# Substitutions in a minibinder against a BrnT family toxin

The target is a BrnT family toxin from *Desulfomonile tiedjei*.

Target sequence: MRYVLQDAVFTWDANKAETNLREHSVSFEEACEVFFDPLYEMIEDDSVEGEQRWDFIGYSKANRALFVVGAEQEDDAWRIISARELEKKERLRYEEKDDT

Starting binder sequence: MSAREKLASRIAEAIRKLVLEPPEEQKMELYSELRDLSSDEKFKIKMIARQAYWEYVDGAPIDELVERAREETLEVFEEAEKAAQ

In silico complex, binder last:
Amino acid sequence: MRYVLQDAVFTWDANKAETNLREHSVSFEEACEVFFDPLYEMIEDDSVEGEQRWDFIGYSKANRALFVVGAEQEDDAWRIISARELEKKERLRYEEKDDT
Amino acid sequence: MSAREKLASRIAEAIRKLVLEPPEEQKMELYSELRDLSSDEKFKIKMIARQAYWEYVDGAPIDELVERAREETLEVFEEAEKAAQ
């Protein structure tokens, strides 16, 4: 699957996107919106060997706080691996870090 | 102009910069203007900034977005004052 939002390119596995929507109620189209939150946070993700992943935390256009896992591709494209809504504890921690 | 009106104007200008220029230094400028506000006020103003950004990328004129951000920020302050009474 190849998806373009505001001239940025995103890719993902279609079966993974379907599973993610069913299990987490987050589409990968909505997950891409987090990359356009001007206040997003980006954190290295070392959960798998052999692939550099990043965790993105931010808000979708519908104002949902999301946790998005992505891997950088060639030409500044991003592969979306998973997405979910932040848990309350995570959202509070994210909001507190803005003070620093 | 009152202190609250001056602060709302500075916040709106910080939002303008954040929207027009990506984001690290401009993000910290916004956070500096929010520093002494309540957690509820900070959250609401950050959502105002996010909304302005999305409307900007959708083609809305920047000057209209900035003026609306100022007005909405003043409403956030008014709500907080009422809650304190």
């Amino acid at each position: 699957m190849r998806y373009v939002l505001q001239d940025a390119v995103f890719t993902w596995d279609a079966n993974k996107a379907e599973t993610n929507l069913r299990e987490h109620s987050v589409s990968f189209e909505e997950a891409c919106e987090v990359f356009f939150d001007p206040l997003y946070e980006m954190i290295e993700d070392d959960s798998v060997e052999g692939e550099q992943r990043w965790d993105f935390i931010g808000y979708s256009k519908a104002n949902r706080a999301l946790f998005v896992v992505g891997a950088e591709q060639e030409d500044d494209a991003w592969r979306i691996i998973s997405a979910r809504e932040l848990e309350k504890k995570e959202r509070l921690r994210y909001e507190e870090k803005d003070d620093t | 102009m009152s202190a609250r009106e001056k602060l709302a104007s500075r916040i709106a200008e910080a939002i303008r910069k954040l929207v027009l220029e990506p984001p690290e230094e401009q993000k910290m400028e916004l956070y500096s203007e929010l520093r002494d506000l309540s957690s509820d006020e900070k959250f609401k103003i950050k959502m105002i900034a996010r909304q302005a950004y999305w409307e900007y990328v959708d083609g809305a004129p920047i000057d209209e977005l900035v003026e609306r951000a100022r007005e909405e920020t003043l409403e956030v302050f008014e709500e907080a004052e009422k809650a304190a009474q």

All structures and binding effects here are computed rather than measured, and may be mistaken.

## R50I and Y53F

On binder helix 3, R50 forms a salt bridge with target D37, hydrogen-bonds to Y94 and touches L39 and Y59. Binder Y53 rests on target F36 and P38. Does R50I with Y53F improve or worsen binding?

It is predicted to worsen it greatly. F53 keeps both contacts, but I50 retains only packing against target D37 and Y59. Losing arginine's charge and hydrogen bond is the likelier cause.

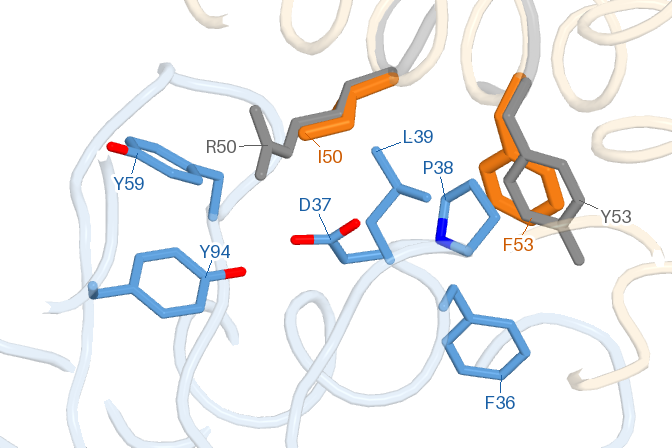
R50I and Y53F (old side chains gray, new orange) with target F36, D37, P38, L39, Y59 and Y94 (blue). These views use one predicted model apiece and draw its polar contacts as dashes; the text goes by what most predictions agree on, which may be fewer bonds.

## K46V and V57Y

Also on helix 3, K46 pairs with target E95 and D98 and touches L39, while V57 meets target Q6. Should K46V with V57Y be considered a gain-of-binding variant?

No, predicted binding falls sharply. Y57 still meets target Q6, but V46 keeps only L39. A short, uncharged valine probably cannot replace lysine between two acids.

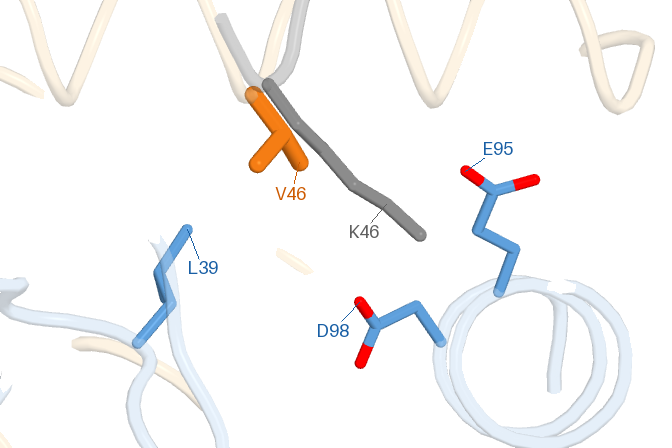
K46V with target L39, E95 and D98.

## Q26Y and K82R

Neither Q26 on helix 2 nor K82 on helix 4 contacts the target consistently. What is the binding outcome of Q26Y with K82R?

A predicted improvement, making this the running best. Neither new side chain settles on the target, so the contacts do not explain the gain.

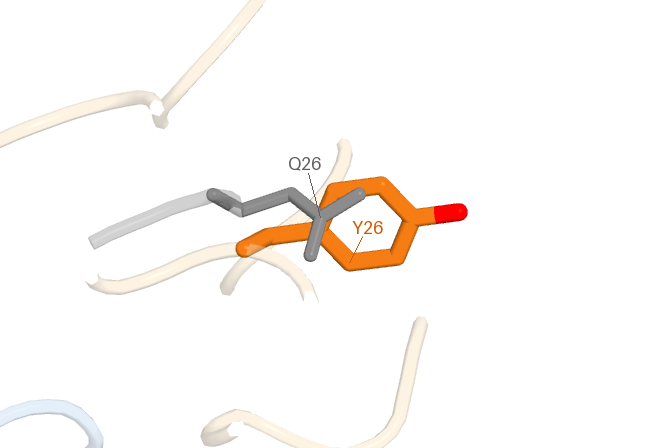
Q26Y, with no target residue close enough to draw.

## Q51K and V57A

On helix 3, Q51 has no regular target partner, and V57 lies against target Q6. Does Q51K with V57A help or hurt binding?

It is predicted to help, and both substitutions join the running best. K51 finds no partner either, and A57 only grazes target Q6. Close packing there seems unnecessary, but neither substitution can be credited alone.

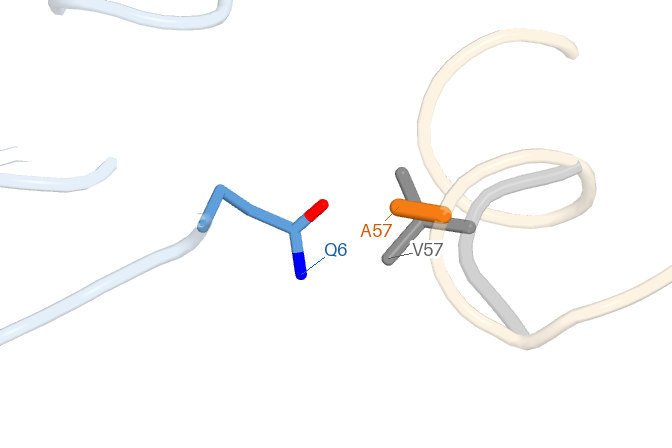
V57A with target Q6.

## Y31W and A57D

Y31 on helix 2 lies against target L39 and D98, and binder A57 grazes target Q6. Is Y31W with A57D a gain-of-binding variant?

No, the computed loss is large. W31 keeps both contacts and hydrogen-bonds to the target's D98 backbone, while D57 hydrogen-bonds to target Q6. Tryptophan's bulk or the cost of drawing aspartate out of water may outweigh these bonds.

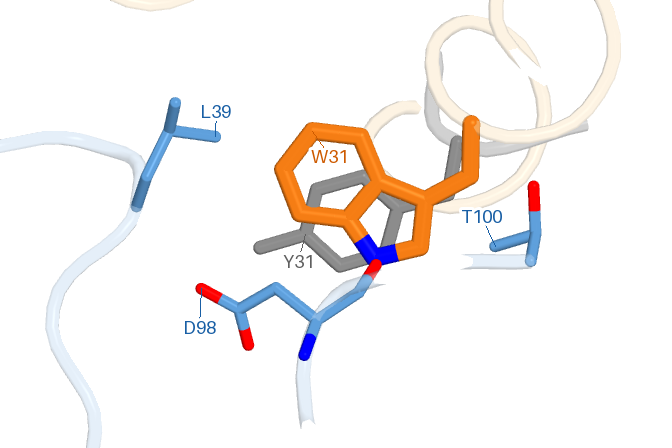
Y31W with target L39, D98 and T100.

## L18I and K42I

L18 on helix 1 touches target P38, and K42 on helix 3 forms a salt bridge with target D99. What do L18I and K42I do to binding?

No meaningful shift is predicted, and neither is kept. I18 still touches target P38, and I42 rests against target D99 without pairing charges, suggesting that this salt bridge is dispensable.

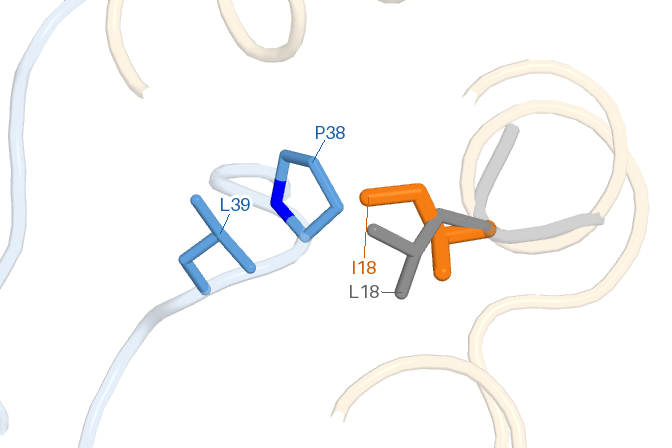
L18I with target P38 and L39.

## K42N and Y53E

Binder K42 pairs with target D99, and Y53 covers target F36 and P38. Does K42N with Y53E improve or worsen binding?

Modelled binding becomes far worse. N42 hardly reaches target D99, E53 keeps only target P38, and binder W54 loses target E33 and F36. Since the salt bridge appeared dispensable, the likelier problem is a carboxylate on a hydrophobic patch.

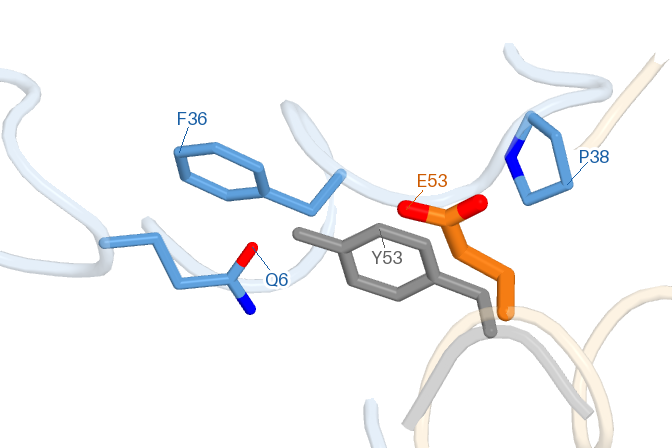
Y53E with target Q6, F36 and P38.

## M47Q and D58E

On helix 3, M47 lies against target Y59 and N63, and D58 pairs with target K61. Should M47Q with D58E count as a gain?

No, it loses predicted binding. E58 preserves the salt bridge, while Q47 hydrogen-bonds to target N63 but leaves Y59. Methionine's nonpolar packing may be worth more than that bond, though the longer acid could also contribute.

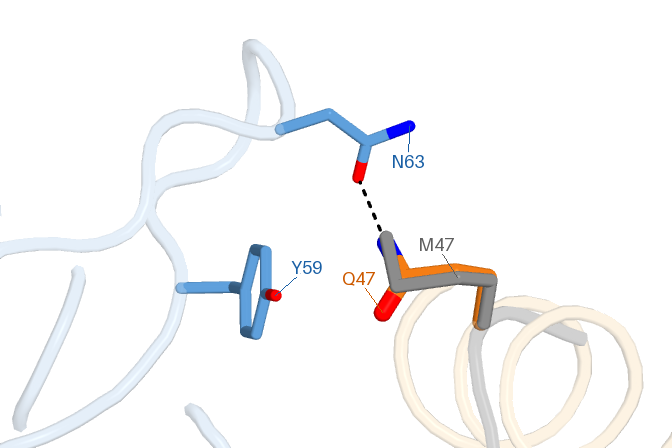
M47Q with target Y59 and N63.

## Y31L

The ring of binder Y31 sits against target L39 and D98. What is the binding outcome of Y31L?

There is no meaningful computed shift, and tyrosine stays. L31 makes no lasting target contact, so the ring's packing appears inessential in this design.

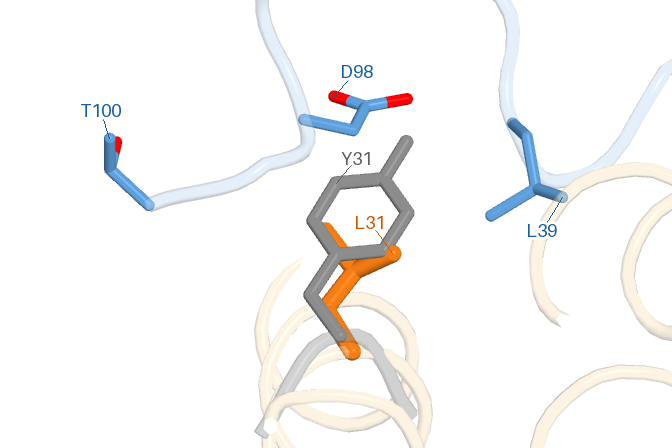
Y31L with target L39, D98 and T100.

## K42R and Y53G

Binder K42 bridges to target D99, and Y53 lies over target F36 and P38. Does K42R with Y53G strengthen or weaken binding?

It is expected to weaken it. Both new residues only brush those partners, and binder W54 rearranges its contacts. Glycine probably leaves the hydrophobic patch uncovered and may loosen helix 3.

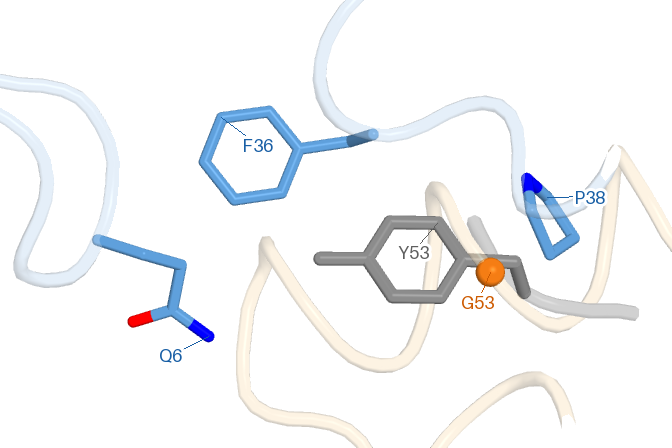
Y53G with target Q6, F36 and P38.

## L18I and Y53W

Binder L18 and Y53 both touch target P38, and Y53 also covers target F36. Is L18I with Y53W a gain-of-binding variant?

No, it is predicted to be neutral and is not kept. Those contacts persist, and W53 also reaches target Q6. Another aromatic ring seems to suit the patch, with no evident benefit from extra size.

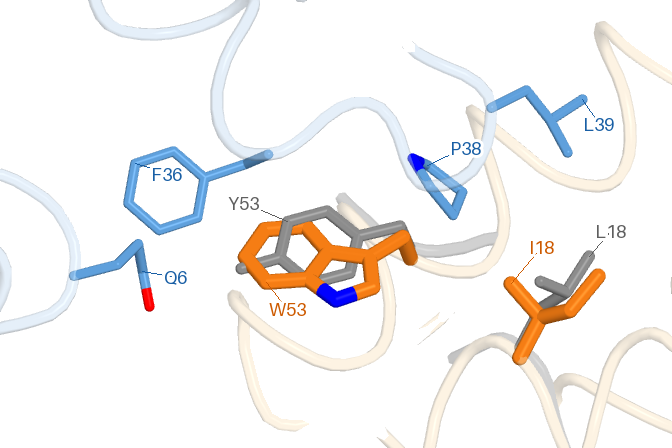
Y53W and L18I with target Q6, F36, P38 and L39.

## P23S

P23, in a binder loop, makes only glancing contact with target P38. What is the binding outcome of P23S?

A predicted improvement, which becomes the running best. S23 has no steady target partner, and binder L30 loses contact with target L39. The contacts offer no explanation, though serine might let the loop relax.

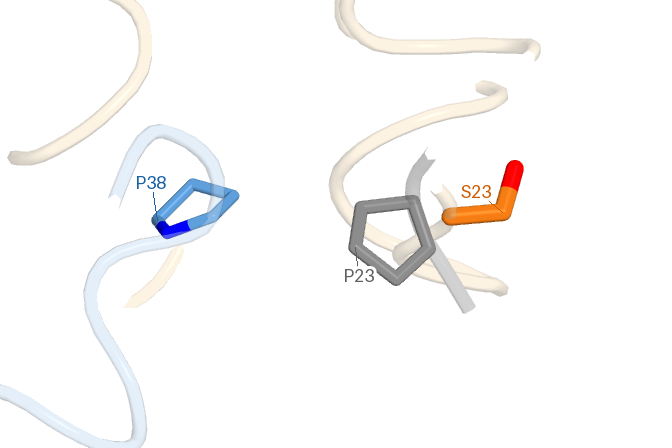
P23S with target P38.

## L18Y and K27Q

Binder L18 now touches target P38 and L39. K27 on helix 2 lies along target L39 and hydrogen-bonds to the Y40 backbone. Does L18Y with K27Q improve or worsen binding?

It is predicted to worsen it greatly. The binder cannot be placed reliably, so the new contacts are unknown. Tyrosine may crowd the target loop, or glutamine may miss the backbone bond.

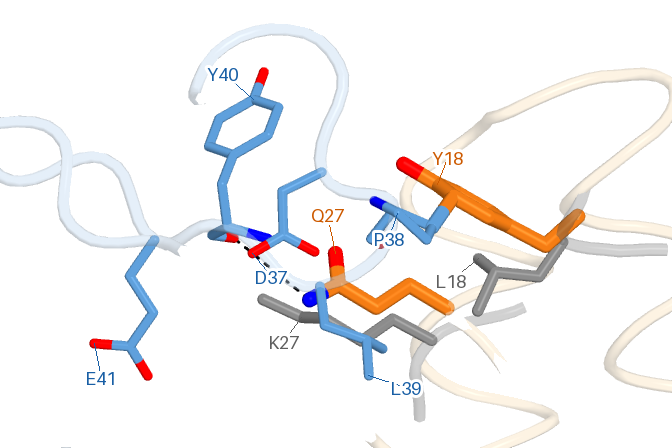
K27Q and L18Y with target D37, P38, L39, Y40 and E41.

## Y31N and M47Y

In the running best, Y31 touches target L39 and hydrogen-bonds to D98, while M47 meets target Y59 and N63. Should Y31N with M47Y be considered a gain?

No, computed binding falls. N31 merely skims target T100, Y47 keeps only target N63, and binder K46 and R50 lose their bonds to target E95 and Y94, respectively. As with M47Q, lost packing on target Y59 may matter, but the substitutions cannot be separated.

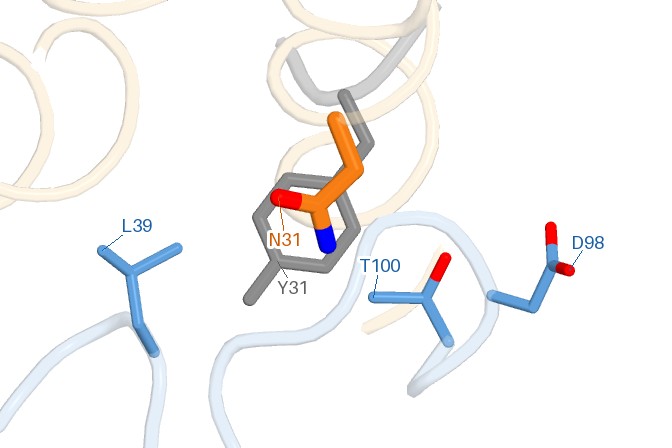
Y31N with target L39, D98 and T100.

## F43L and R50E

F43 on helix 3 rests against target E95, and R50 bonds to target D37 and Y94. What happens to binding with F43L and R50E?

A large reduction is predicted, and the binder's placement becomes too uncertain to read contacts. Glutamate would plausibly repel target D37, consistent with the earlier R50I variant, although F43L may add to the loss.

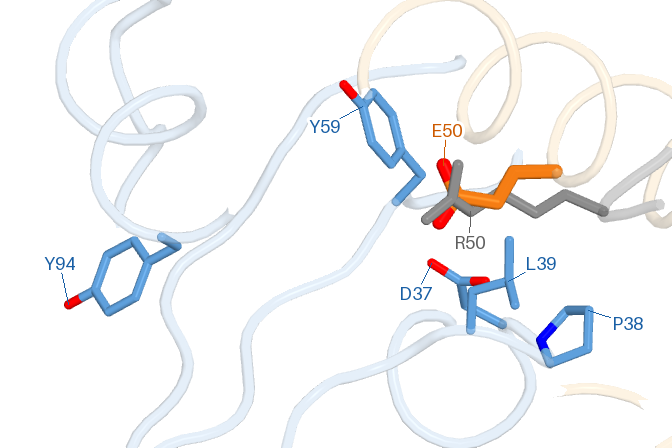
R50E with target D37, P38, L39, Y59 and Y94.

## Y31T and K46M

Binder Y31 and K46 both touch target L39 and bond to D98, and K46 also pairs with target E95. Does Y31T with K46M help or hurt binding?

It hurts predicted binding. T31 has no consistent target contact, and M46 keeps only target L39. Methionine approximates lysine's shape without its charge, so lost bonds to the acids are a likely cause.

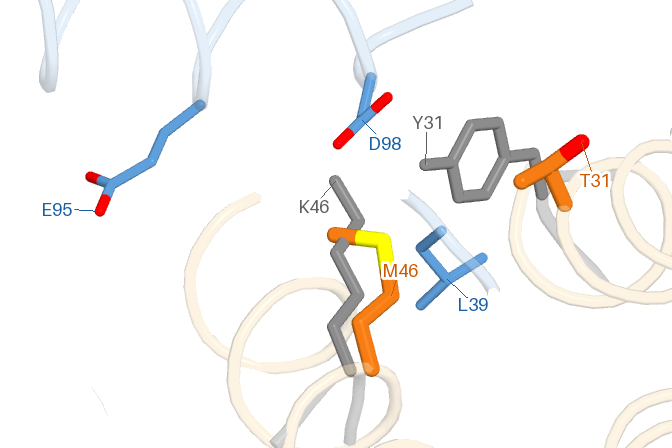
K46M and Y31T with target L39, E95 and D98.

## R68E

R68 on binder helix 4 has no regular target partner. Is R68E a gain-of-binding variant?

No, predicted binding is about the same, and arginine stays. E68 also makes no steady contact, which probably explains why this charge reversal is tolerated.

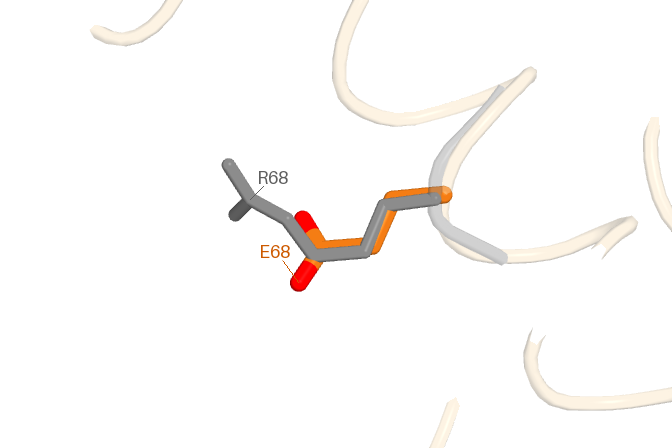
R68E, with no target residue close enough to draw.

## The design with P23S, Q26Y, Q51K, V57A and K82R

The overall best carries these five substitutions and is predicted to bind far better than the start, with a confidently modelled interface. None of the five makes steady target contact, so their benefit may be indirect.

Final sequence: MSAREKLASRIAEAIRKLVLEPSEEYKMELYSELRDLSSDEKFKIKMIARKAYWEYADGAPIDELVERAREETLEVFEEAERAAQ

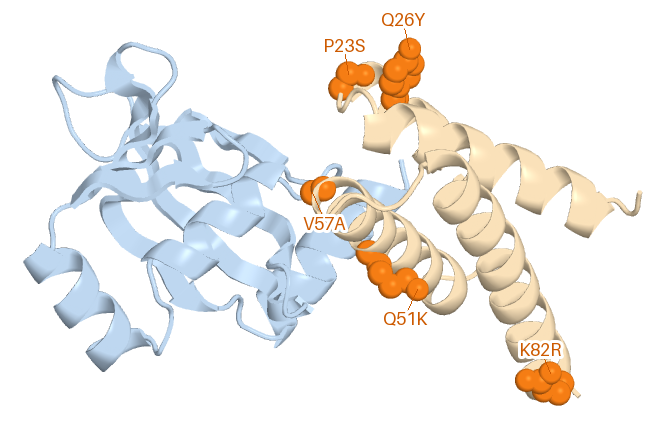
The final complex, with the target pale blue, the binder pale orange and the substituted side chains as orange spheres.

## What this target wants

The predictions favor a binder that surrounds the target's F36–Y40 stretch and meets the nearby acids with positive charge, though most evidence comes from paired substitutions. On helix 3, that means arginine at 50 for target D37 and Y94, lysine at 46 for E95 and D98, an aromatic ring at 53 for F36 and P38, and probably methionine at 47 for Y59 and N63.

They also favor leucine or isoleucine at binder position 18 and keeping K27 beside the target loop. Binder W54 covers target E33, F36 and K61, but is never substituted. Binder position 42 can apparently spare its charge, and 31 accepts leucine, although variants with tryptophan, asparagine or threonine there fare worse.

The predictions argue against removing the positive charge at 46 or 50, putting an acid or glycine at 53, and assuming that an added hydrogen bond makes a better design.